Meeting a greasy, aromatic and charged surface: a nanobody against an NTF2 family protein

Some protein surfaces ask for one kind of chemistry; this one asks for several at once. The target is a nuclear transport factor 2 family protein from Alphaproteobacteria, and the site combines aromatic and aliphatic side chains with exposed backbone and scattered charges. A binder must bury greasy surface there without stranding polar groups away from water or from a partner. The binder is a nanobody, a single antibody domain that reaches its target mainly through three loops, CDR1, CDR2 and CDR3. Every structure and every outcome described here is calculated, and none has been measured.

Target sequence: MTTADLAERFLRALETRDVEQIIPLWNDNGVMEFPYVPEGSPSRFEGVDAIRTTLASAFVQRTMMSFFDVTSYQAVDPNFAFVEFKGDMTLQSGAPYNNTYIAKVEARDGKLIHFKEFFNPLVDLAAGNPREAENQ
Starting nanobody sequence: QVQLVESGGGLVQPGGSLRLSCVASGFSLGGSRFNWFRQAPGKEREFVAGVQGLFGSTYYADSVKGRFTVSRDDAKNTVYLQMNSLKPEDTGVYYCKRVVAYLGWELWGQGTQVTVSS

Folding the sequences together gives this model.
């Protein structure tokens, strides 16, 4: 299984919104990172417990989560890949959250060790529900 | 340290006015969306008003439209809620919230008490 194959498997596991299907894909000291988060937001989650907690929170805030237009690029170094993908998500408010992504992926011993996701921050800042509490 | 701190609450008579402030520390307001919520004793937190920094759009709950105005001052790193024509039903703890859609992360202030009574 290539690092690109592992990255695509991770995206499919995320669509289940079940952290227990995701955690077996990770090294215990894996890092999930988001370089383009707005200033003052958490950008780096170190270790499988932090990853479990942050993904569980993200899944509670979504009623639907799907990825499409997934294109993987296996690097010459077998431990690295890049993946481009798009998201089709519905937030708990009912509002859409449809971002575009590229991620740098590192594997070790057939498991994820680093997932660095570059989402479009303008989509994030414009997203959400101006009447969030009224729709909950 | 990243935080939001509300102030400006107090005791006011019906028909009075208050201006709440929400000061951000550890980050710039930027394009982030900021919402005001309130919670009366024994009730759930409810949306009051919000401002989106990217395009400056403002939004209001029906119960406060025409009486409350939300605004922001990027130079002071502060979000405001101007509350006019206050009613006893406006009584509660008012919270400022920063919303970022990725991963569902939220930042809340500690709240400031508003009491409207004669």
């Amino acid at each position: 299984m290539t690092t690109a194959d592992l990255a695509e498997r991770f995206l499919r596991a995320l669509e289940t919104r079940d952290v227990e299907q995701i955690i077996p894909l990770w090294n215990d000291n894996g890092v999930m990172e988001f370089p383009y988060v707005p200033e003052g937001s958490p950008s780096r989650f170190e270790g499988v417990d932090a990853i479990r907690t942050t993904l569980a929170s993200a899944f509670v805030q979504r009623t639907m989560m799907s990825f499409f237009d997934v294109t993987s690029y296996q690097a010459v170094d077998p431990n690295f890949a890049f993946v481009e993908f798009k998201g089709d998500m519905t937030l708990q408010s009912g509002a859409p959250y449809n971002n575009t992504y590229i991620a740098k992926v590192e594997a070790r011993d057939g498991k994820l060790i680093h997932f660095k996701e570059f989402f479009n921050p303008l989509v994030d800042l414009a997203a959400g529900n101006p009447r969030e509490a009224e729709n909950q | 340290q990243v935080q939001l701190v509300e102030s400006g609450g107090g005791l006011v008579q019906p028909g009075g006015s208050l201006r709440l402030s929400c000061v951000a520390s550890g980050f710039s307001l930027g394009g982030s969306r900021f919402n005001w919520f309130r919670q009366a004793p024994g009730k759930e937190r409810e949306f009051v008003a919000g401002v989106q920094g990217l395009f400056g759009s403002t939004y209001y709950a029906d119960s406060v439209k025409g009486r409350f105005t939300v605004s922001r001052d990027d130079a002071k790193n502060t979000v405001y809620l101007q509350m006019n024509s206050l009613k006893p039903e406006d009584t509660g703890v008012y919270y400022c919230k920063r919303v970022v859609a990725y991963l569902g992360w939220e930042l809340w202030g500690q709240g400031t008490q508003v009491t409207v009574s004669s």

Residues are numbered sequentially along each chain shown, not by an antibody scheme. On the target, F34, F45, L91, Y97, Y101 and F119 supply greasy and aromatic surface, with the acid E117 among them. The stretch from L122 to E134 adds small residues, backbone and charges. Each mutant below is built on the running best, the best design so far. The starting nanobody has no reliably predicted pose, so its contacts cannot be described.

The first mutant combines Y59W in CDR2 with A101D in CDR3. It scores below the starting design in the predictions, so the start remains the running best. Y59W enlarges an aromatic ring and A101D adds a negative charge, but neither version has a dependable pose, so the cause stays open.

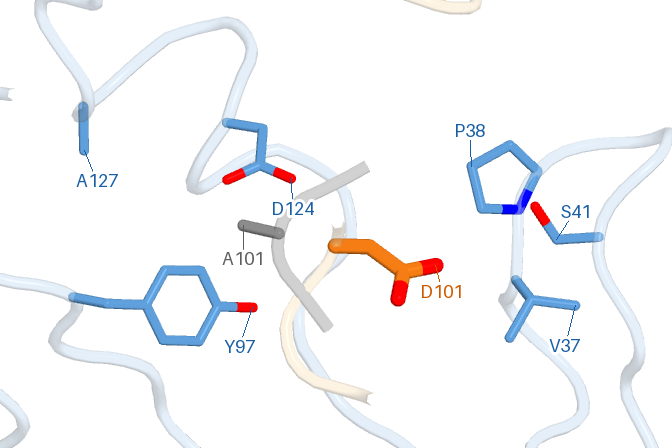
A101D in CDR3, with the old side chain gray, the new one orange, and target residues V37, P38, S41, Y97, D124 and A127 blue. Dashes in these pictures mark polar contacts in a single prediction; only those that persist from model to model count as bonds in the text.

The next mutant carries L54W in CDR2 and L103P in CDR3. It is predicted to destabilize the complex and is not kept. Proline restricts the backbone, which may disturb the CDR3 loop, though without a trustworthy pose this is only a possibility, and L54W could equally be at fault.

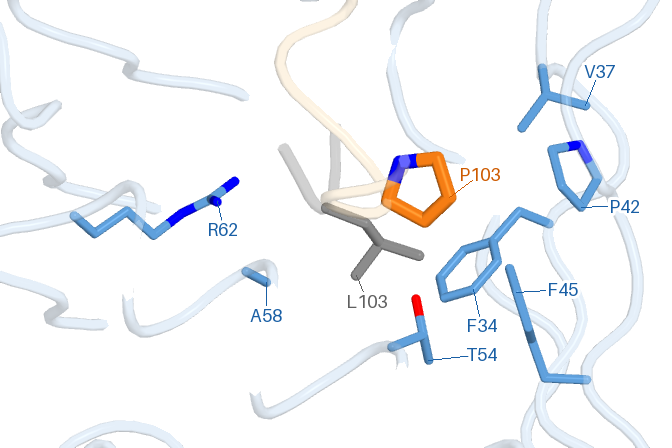
L103P in CDR3, near target residues F34, V37, P42, F45, T54, A58 and R62.

Y102L and E106D, both in CDR3, come next. Their joint predicted effect is negative, and the running best is unchanged. Y102L removes an aromatic ring and E106D shortens an acid; again no reliable contacts show which change matters.

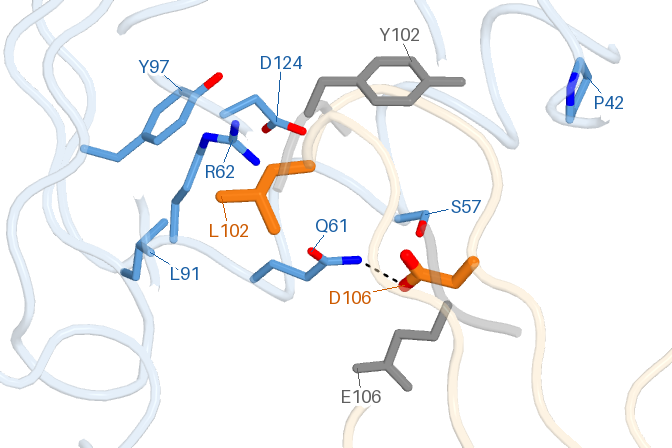
Y102L and E106D in CDR3, near target residues P42, S57, Q61, R62, L91, Y97 and D124.

R33N in CDR1 is then paired with A101I in CDR3. This mutant is expected to enhance affinity and becomes the running best. A pose now emerges: the N33 side chain hydrogen-bonds to the backbone of L125, while I101 packs against L91, Y97, A127 and G128 and its backbone hydrogen-bonds to D124. Isoleucine probably suits this greasy patch better than the smaller alanine, but the pair does not separate the two contributions.

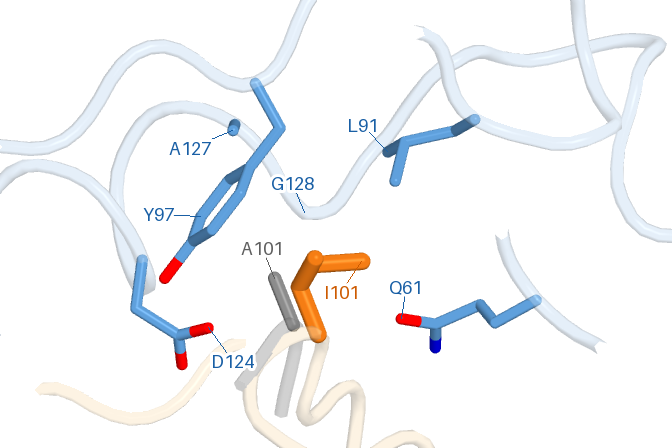
A101I in CDR3, near target residues Q61, L91, Y97, D124, A127 and G128.

G31A in CDR1 and I101V in CDR3 follow. The mutant scores level with the running best in the predictions and is not carried forward. Residue 31 only grazes L125 before and after. V101 gives up G128 but keeps L91, Y97, A127 and the backbone bond to D124, perhaps because valine is also greasy and only slightly smaller.

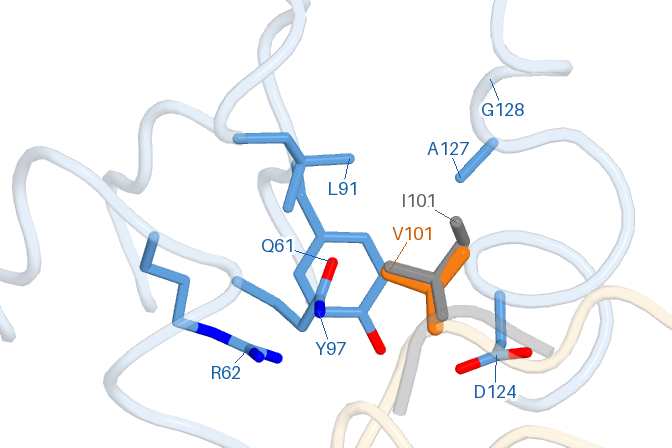
I101V in CDR3, near target residues Q61, R62, L91, Y97, D124, A127 and G128.

Another CDR3 pair is R98H with L103D. It is predicted to destabilize the complex, and the running best stands. Before the change, the R98 side chain packs against P38 and hydrogen-bonds to S41 and the backbone of E39, while L103 packs against F34 and F45 and shares a backbone hydrogen bond with A58. Neither replacement has a reliable pose. A charged aspartate is likely a poor match for two phenylalanines, but R98H may also contribute.

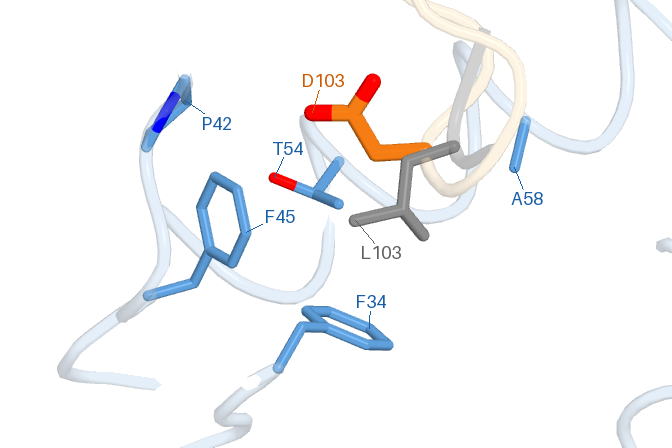
L103D in CDR3, near target residues F34, P42, F45, T54 and A58.

Y102F is tested alone in CDR3. The mutant scores below the running best in the predictions and is dropped. Y102 packs among F34, Y101, E117 and F119 and hydrogen-bonds to E117. F102 still packs against F34 and F119, and its backbone bonds to both R62 and D124, but the bond to E117 is gone. Losing the hydroxyl, and with it a partner for that acid, is the likely cost.

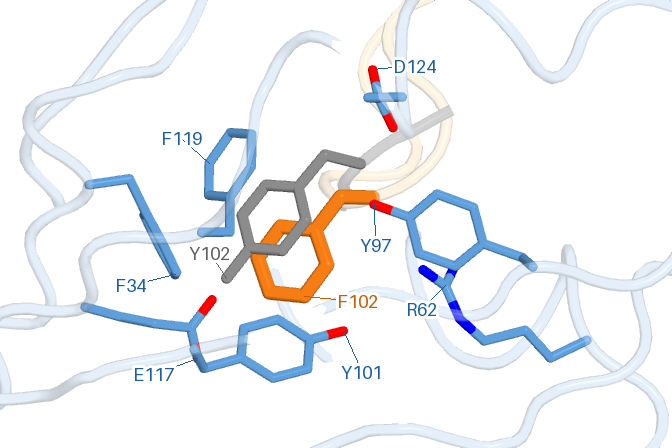
Y102F in CDR3, near target residues F34, R62, Y97, Y101, E117, F119 and D124.

G31M in CDR1 joins K97N at the start of CDR3. No net change is predicted, and the running best stays. M31 gains packing against L125, and residue 97 has no steady contact either way. Meanwhile G104 loses its backbone hydrogen bond to S57, which may offset the greasy gain.

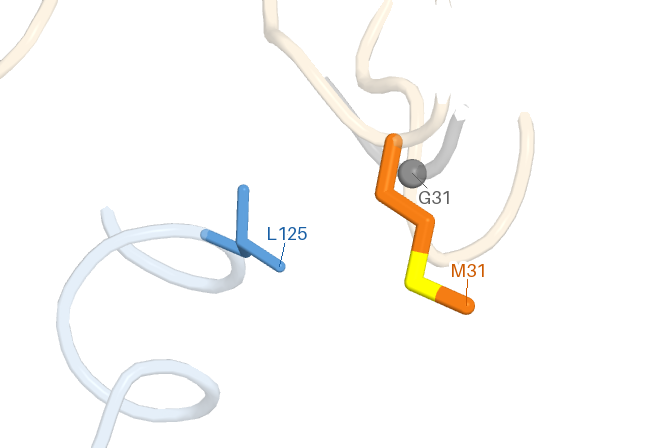
G31M in CDR1, near target residue L125.

F27L in CDR1 is combined with G104Y in CDR3. The predicted effect is neutral, and neither mutation is kept. L27 makes only slight contact with E39 and G40, where F27 packs against E39. Y104 gives up the backbone bond to S57 but packs against Q61, and V100 gains packing against P38. Gains and losses may roughly cancel.

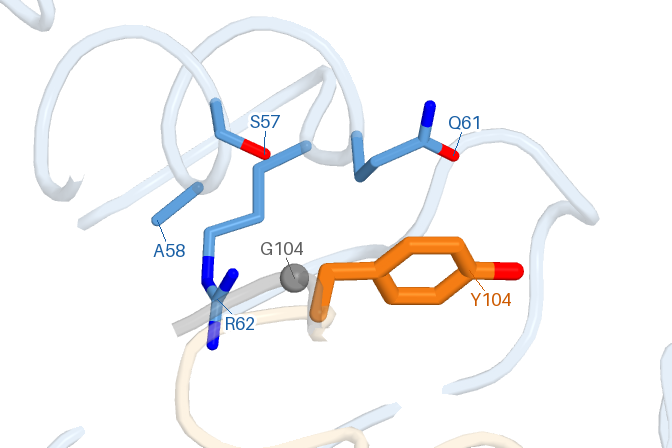
G104Y in CDR3, near target residues S57, A58, Q61 and R62.

Q52R in CDR2 and L103I in CDR3 are introduced together. The pair is predicted to stabilize the complex and becomes the running best. Q52 scarcely meets L125 and A126, whereas R52 forms a salt bridge with E134. I103 keeps F34 and F45 and adds T54, though the backbone bond to A58 disappears; E106 also gains a salt bridge with R131. The new pairings of opposite charge may help, but the credit cannot be divided.

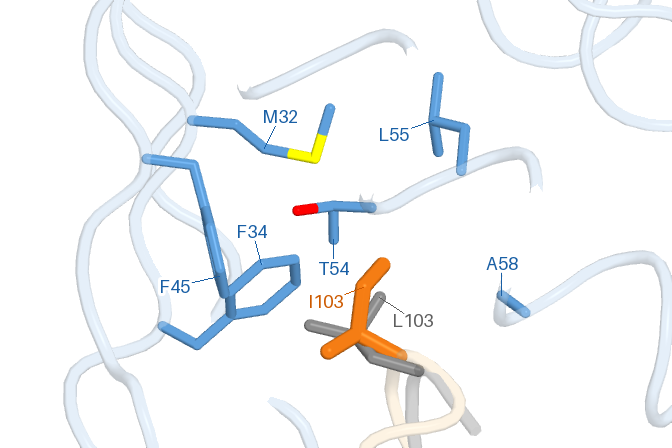
L103I in CDR3, near target residues M32, F34, F45, T54, L55 and A58.

Y102H is a single mutation in CDR3. Its predicted effect is strongly positive, and it is carried forward. In the current pose, Y102 packs against F34, V37, S41, F119 and D124, and its side chain hydrogen-bonds to the backbone of P42. H102 packs against F34, Y97, Y101 and F119 and hydrogen-bonds to Y97 and E117. N33 loses a bond to the backbone of A127, yet the balance is favorable, probably because histidine is both aromatic and polar.

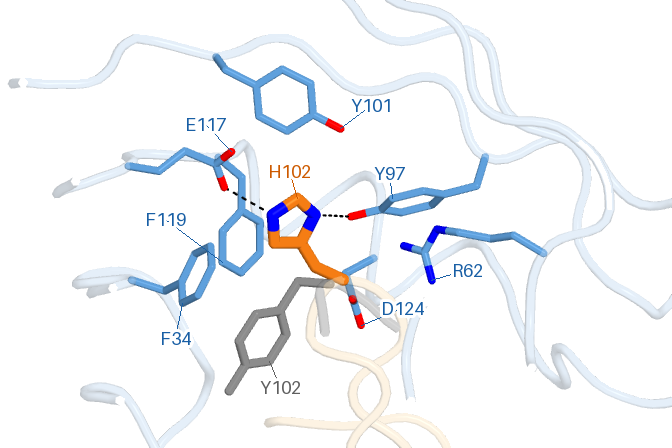
Y102H in CDR3, near target residues F34, R62, Y97, Y101, E117, F119 and D124.

W105F and E106Q alter neighboring CDR3 positions. Together they are predicted to weaken binding severely, and the running best holds. F105 still packs against S41 and P42, as W105 does. Q106 packs against Q61 but loses the hydrogen bond to it and the salt bridge with R131, as expected when a charge is neutralized. G53 also loses its backbone pairing with L125, so the blame is shared or unresolved.

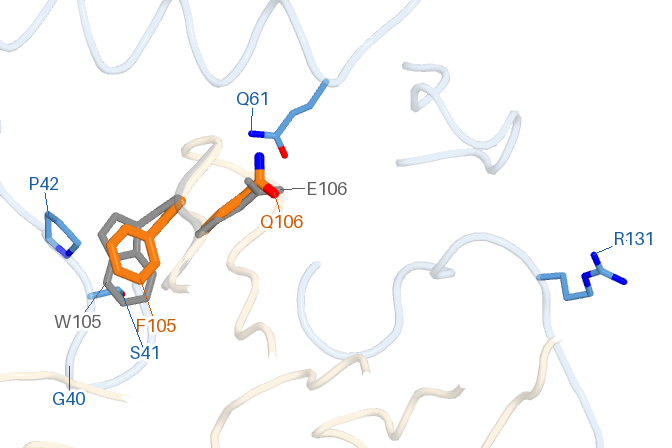
W105F and E106Q in CDR3, near target residues G40, S41, P42, Q61 and R131.

F27L returns, now with S32R, both in CDR1. The mutant is expected to reduce affinity and is rejected. R32 gains packing against E39 and a side-chain bond to its backbone, where S32 has only a light touch on L125. L27 moves from E39 to G40, S28 loses its backbone bond to E39, and E106 loses its bond to Q61. The long arginine may gain its contacts at its neighbors' expense.

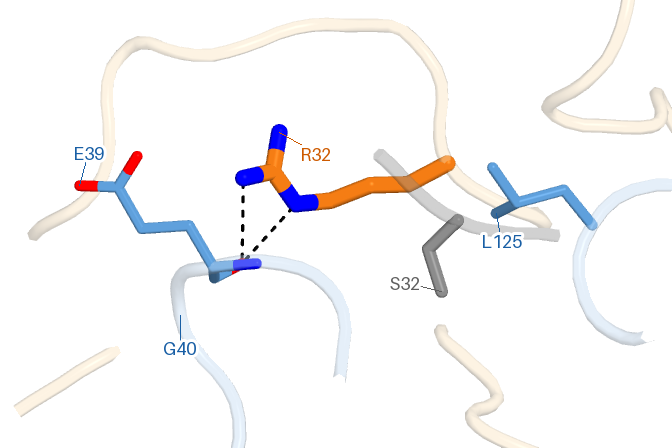
S32R in CDR1, near target residues E39, G40 and L125.

N33F in CDR1 is paired with H102Y in CDR3. The mutant scores far below the running best in the predictions and is not adopted. F33 packs against A127, G128, N129 and P130 but loses the side-chain bond to the backbone of D124. Y102 loses the bonds to Y97 and E117, regaining the one to the backbone of P42. Since Y102H alone is strongly favorable, undoing it likely explains part of the fall; the share due to N33F is unknown.

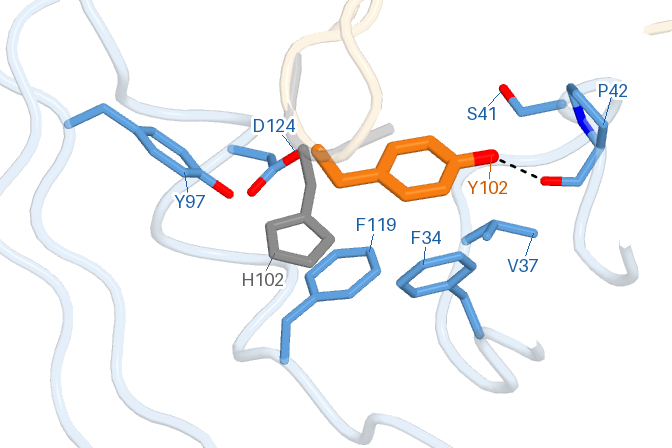
H102Y in CDR3, near target residues F34, V37, S41, P42, Y97, F119 and D124.

N33H in CDR1 and W105H in CDR3 form the next mutant. It is predicted to destabilize the complex, and the running best remains. H33 bonds to the backbone of both D124 and L125 but loses G128, while H105 still packs against S41 and P42. These contacts alone do not explain the loss. Histidine's smaller, more polar ring may bury less greasy surface than tryptophan's.

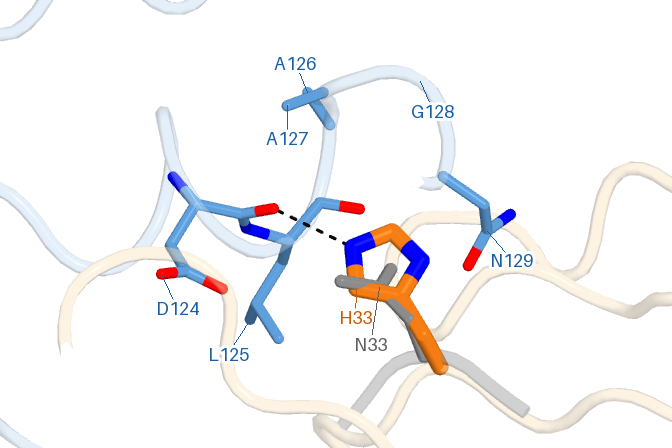
N33H in CDR1, near target residues D124, L125, A126, A127, G128 and N129.

N35F stands alone in CDR1. The mutant scores below the running best in the predictions and goes no further. F35 adds G128 to the packing that N35 has against N129, and K97 gains a hydrogen bond to N129. However, F47 loses N129, and Y59 loses both G128 and N129. The bulkier ring probably crowds out its neighbors.

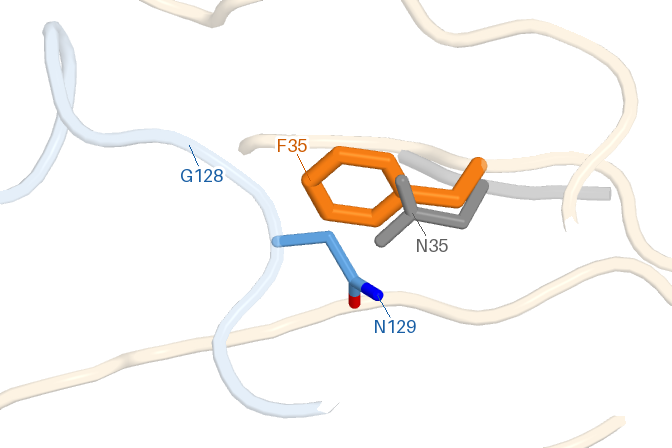
N35F in CDR1, near target residues G128 and N129.

S32I in CDR1 and L54Y in CDR2 are made together. Their predicted effect is negative, and neither is retained. I32 packs against L125, but Y54 hardly reaches that residue, losing L54's packing against L125 and A126 and its backbone pairing with L125. Tyrosine's larger, more polar side chain may fit this small greasy surface less well.

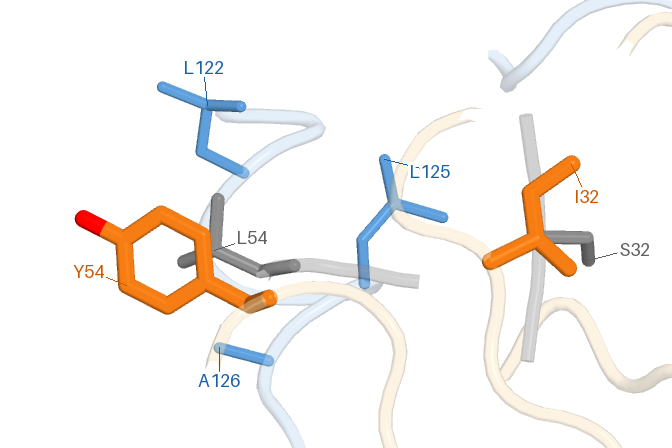
L54Y in CDR2 and S32I in CDR1, near target residues L122, L125 and A126.

S28T and G31E both fall in CDR1. The mutant is predicted to stabilize the complex and becomes the running best. T28 keeps the backbone bond to E39 and adds a side-chain bond to it, a plausible benefit. E31 makes only light contact with P38, E39 and L125, so its part is unexplained. K97 also gains a bond to N129, while F47 loses that residue.

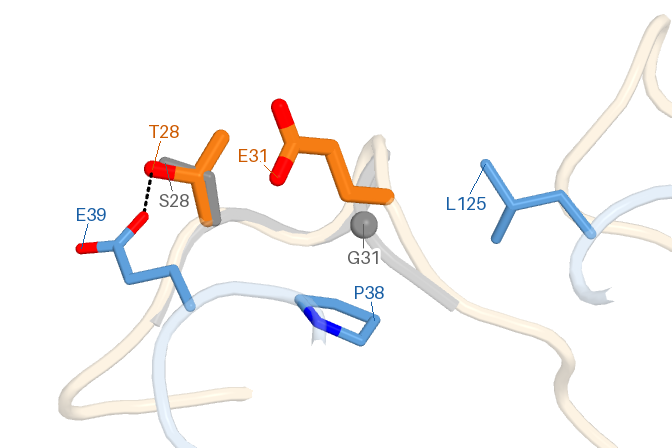
G31E and S28T in CDR1, near target residues P38, E39 and L125.

This last mutant is the overall best, predicted to be far better than the start. It carries S28T, G31E, R33N, Q52R, A101I, Y102H and L103I.

Final nanobody sequence: QVQLVESGGGLVQPGGSLRLSCVASGFTLGESNFNWFRQAPGKEREFVAGVRGLFGSTYYADSVKGRFTVSRDDAKNTVYLQMNSLKPEDTGVYYCKRVVIHIGWELWGQGTQVTVSS

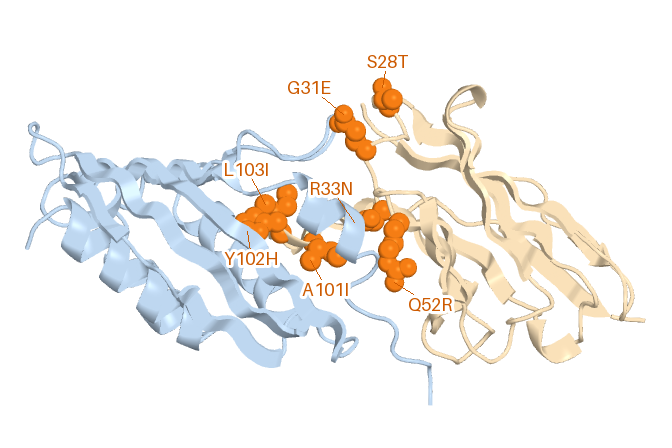
The whole final complex, with the target pale blue, the binder pale orange, and the side chains that differ from the start shown as orange spheres.

What this target wants, according to the predictions, is a CDR3 that is greasy at its flanks and polar at its aromatic center. Position 102 gives the clearest lesson: histidine beats tyrosine on its own, and phenylalanine falls short of tyrosine, so the predictions favor a ring that can also hydrogen-bond near Y97 and E117. On either side, positions 101 and 103 favor branched greasy residues. Isoleucine appears in improved pairs at both, valine is tolerated at 101, and aspartate appears only in losing pairs.

At 105 and 106, tryptophan against S41 and P42 and glutamate facing R131 and Q61 are best left alone, although every alternative was tested alongside another mutation. In CDR2, L54 suits L125 and A126, while the aromatic replacements occur only in weaker pairs. R52 is favored, though not for a lasting salt bridge: in the final pose its side chain bonds to the backbone of A126 instead of pairing with E134.

In CDR1, a compact polar N33 reaches the backbone of D124, and T28 reaches E39. N35 should stay small, since phenylalanine there is unfavorable by itself. Position 31 tolerates several side chains, and the value of its glutamate is unproven. Overall, the predictions advise against charge beside F34 and F45, against losing the acid that faces R131, and against bulk that wins one contact by displacing its neighbors.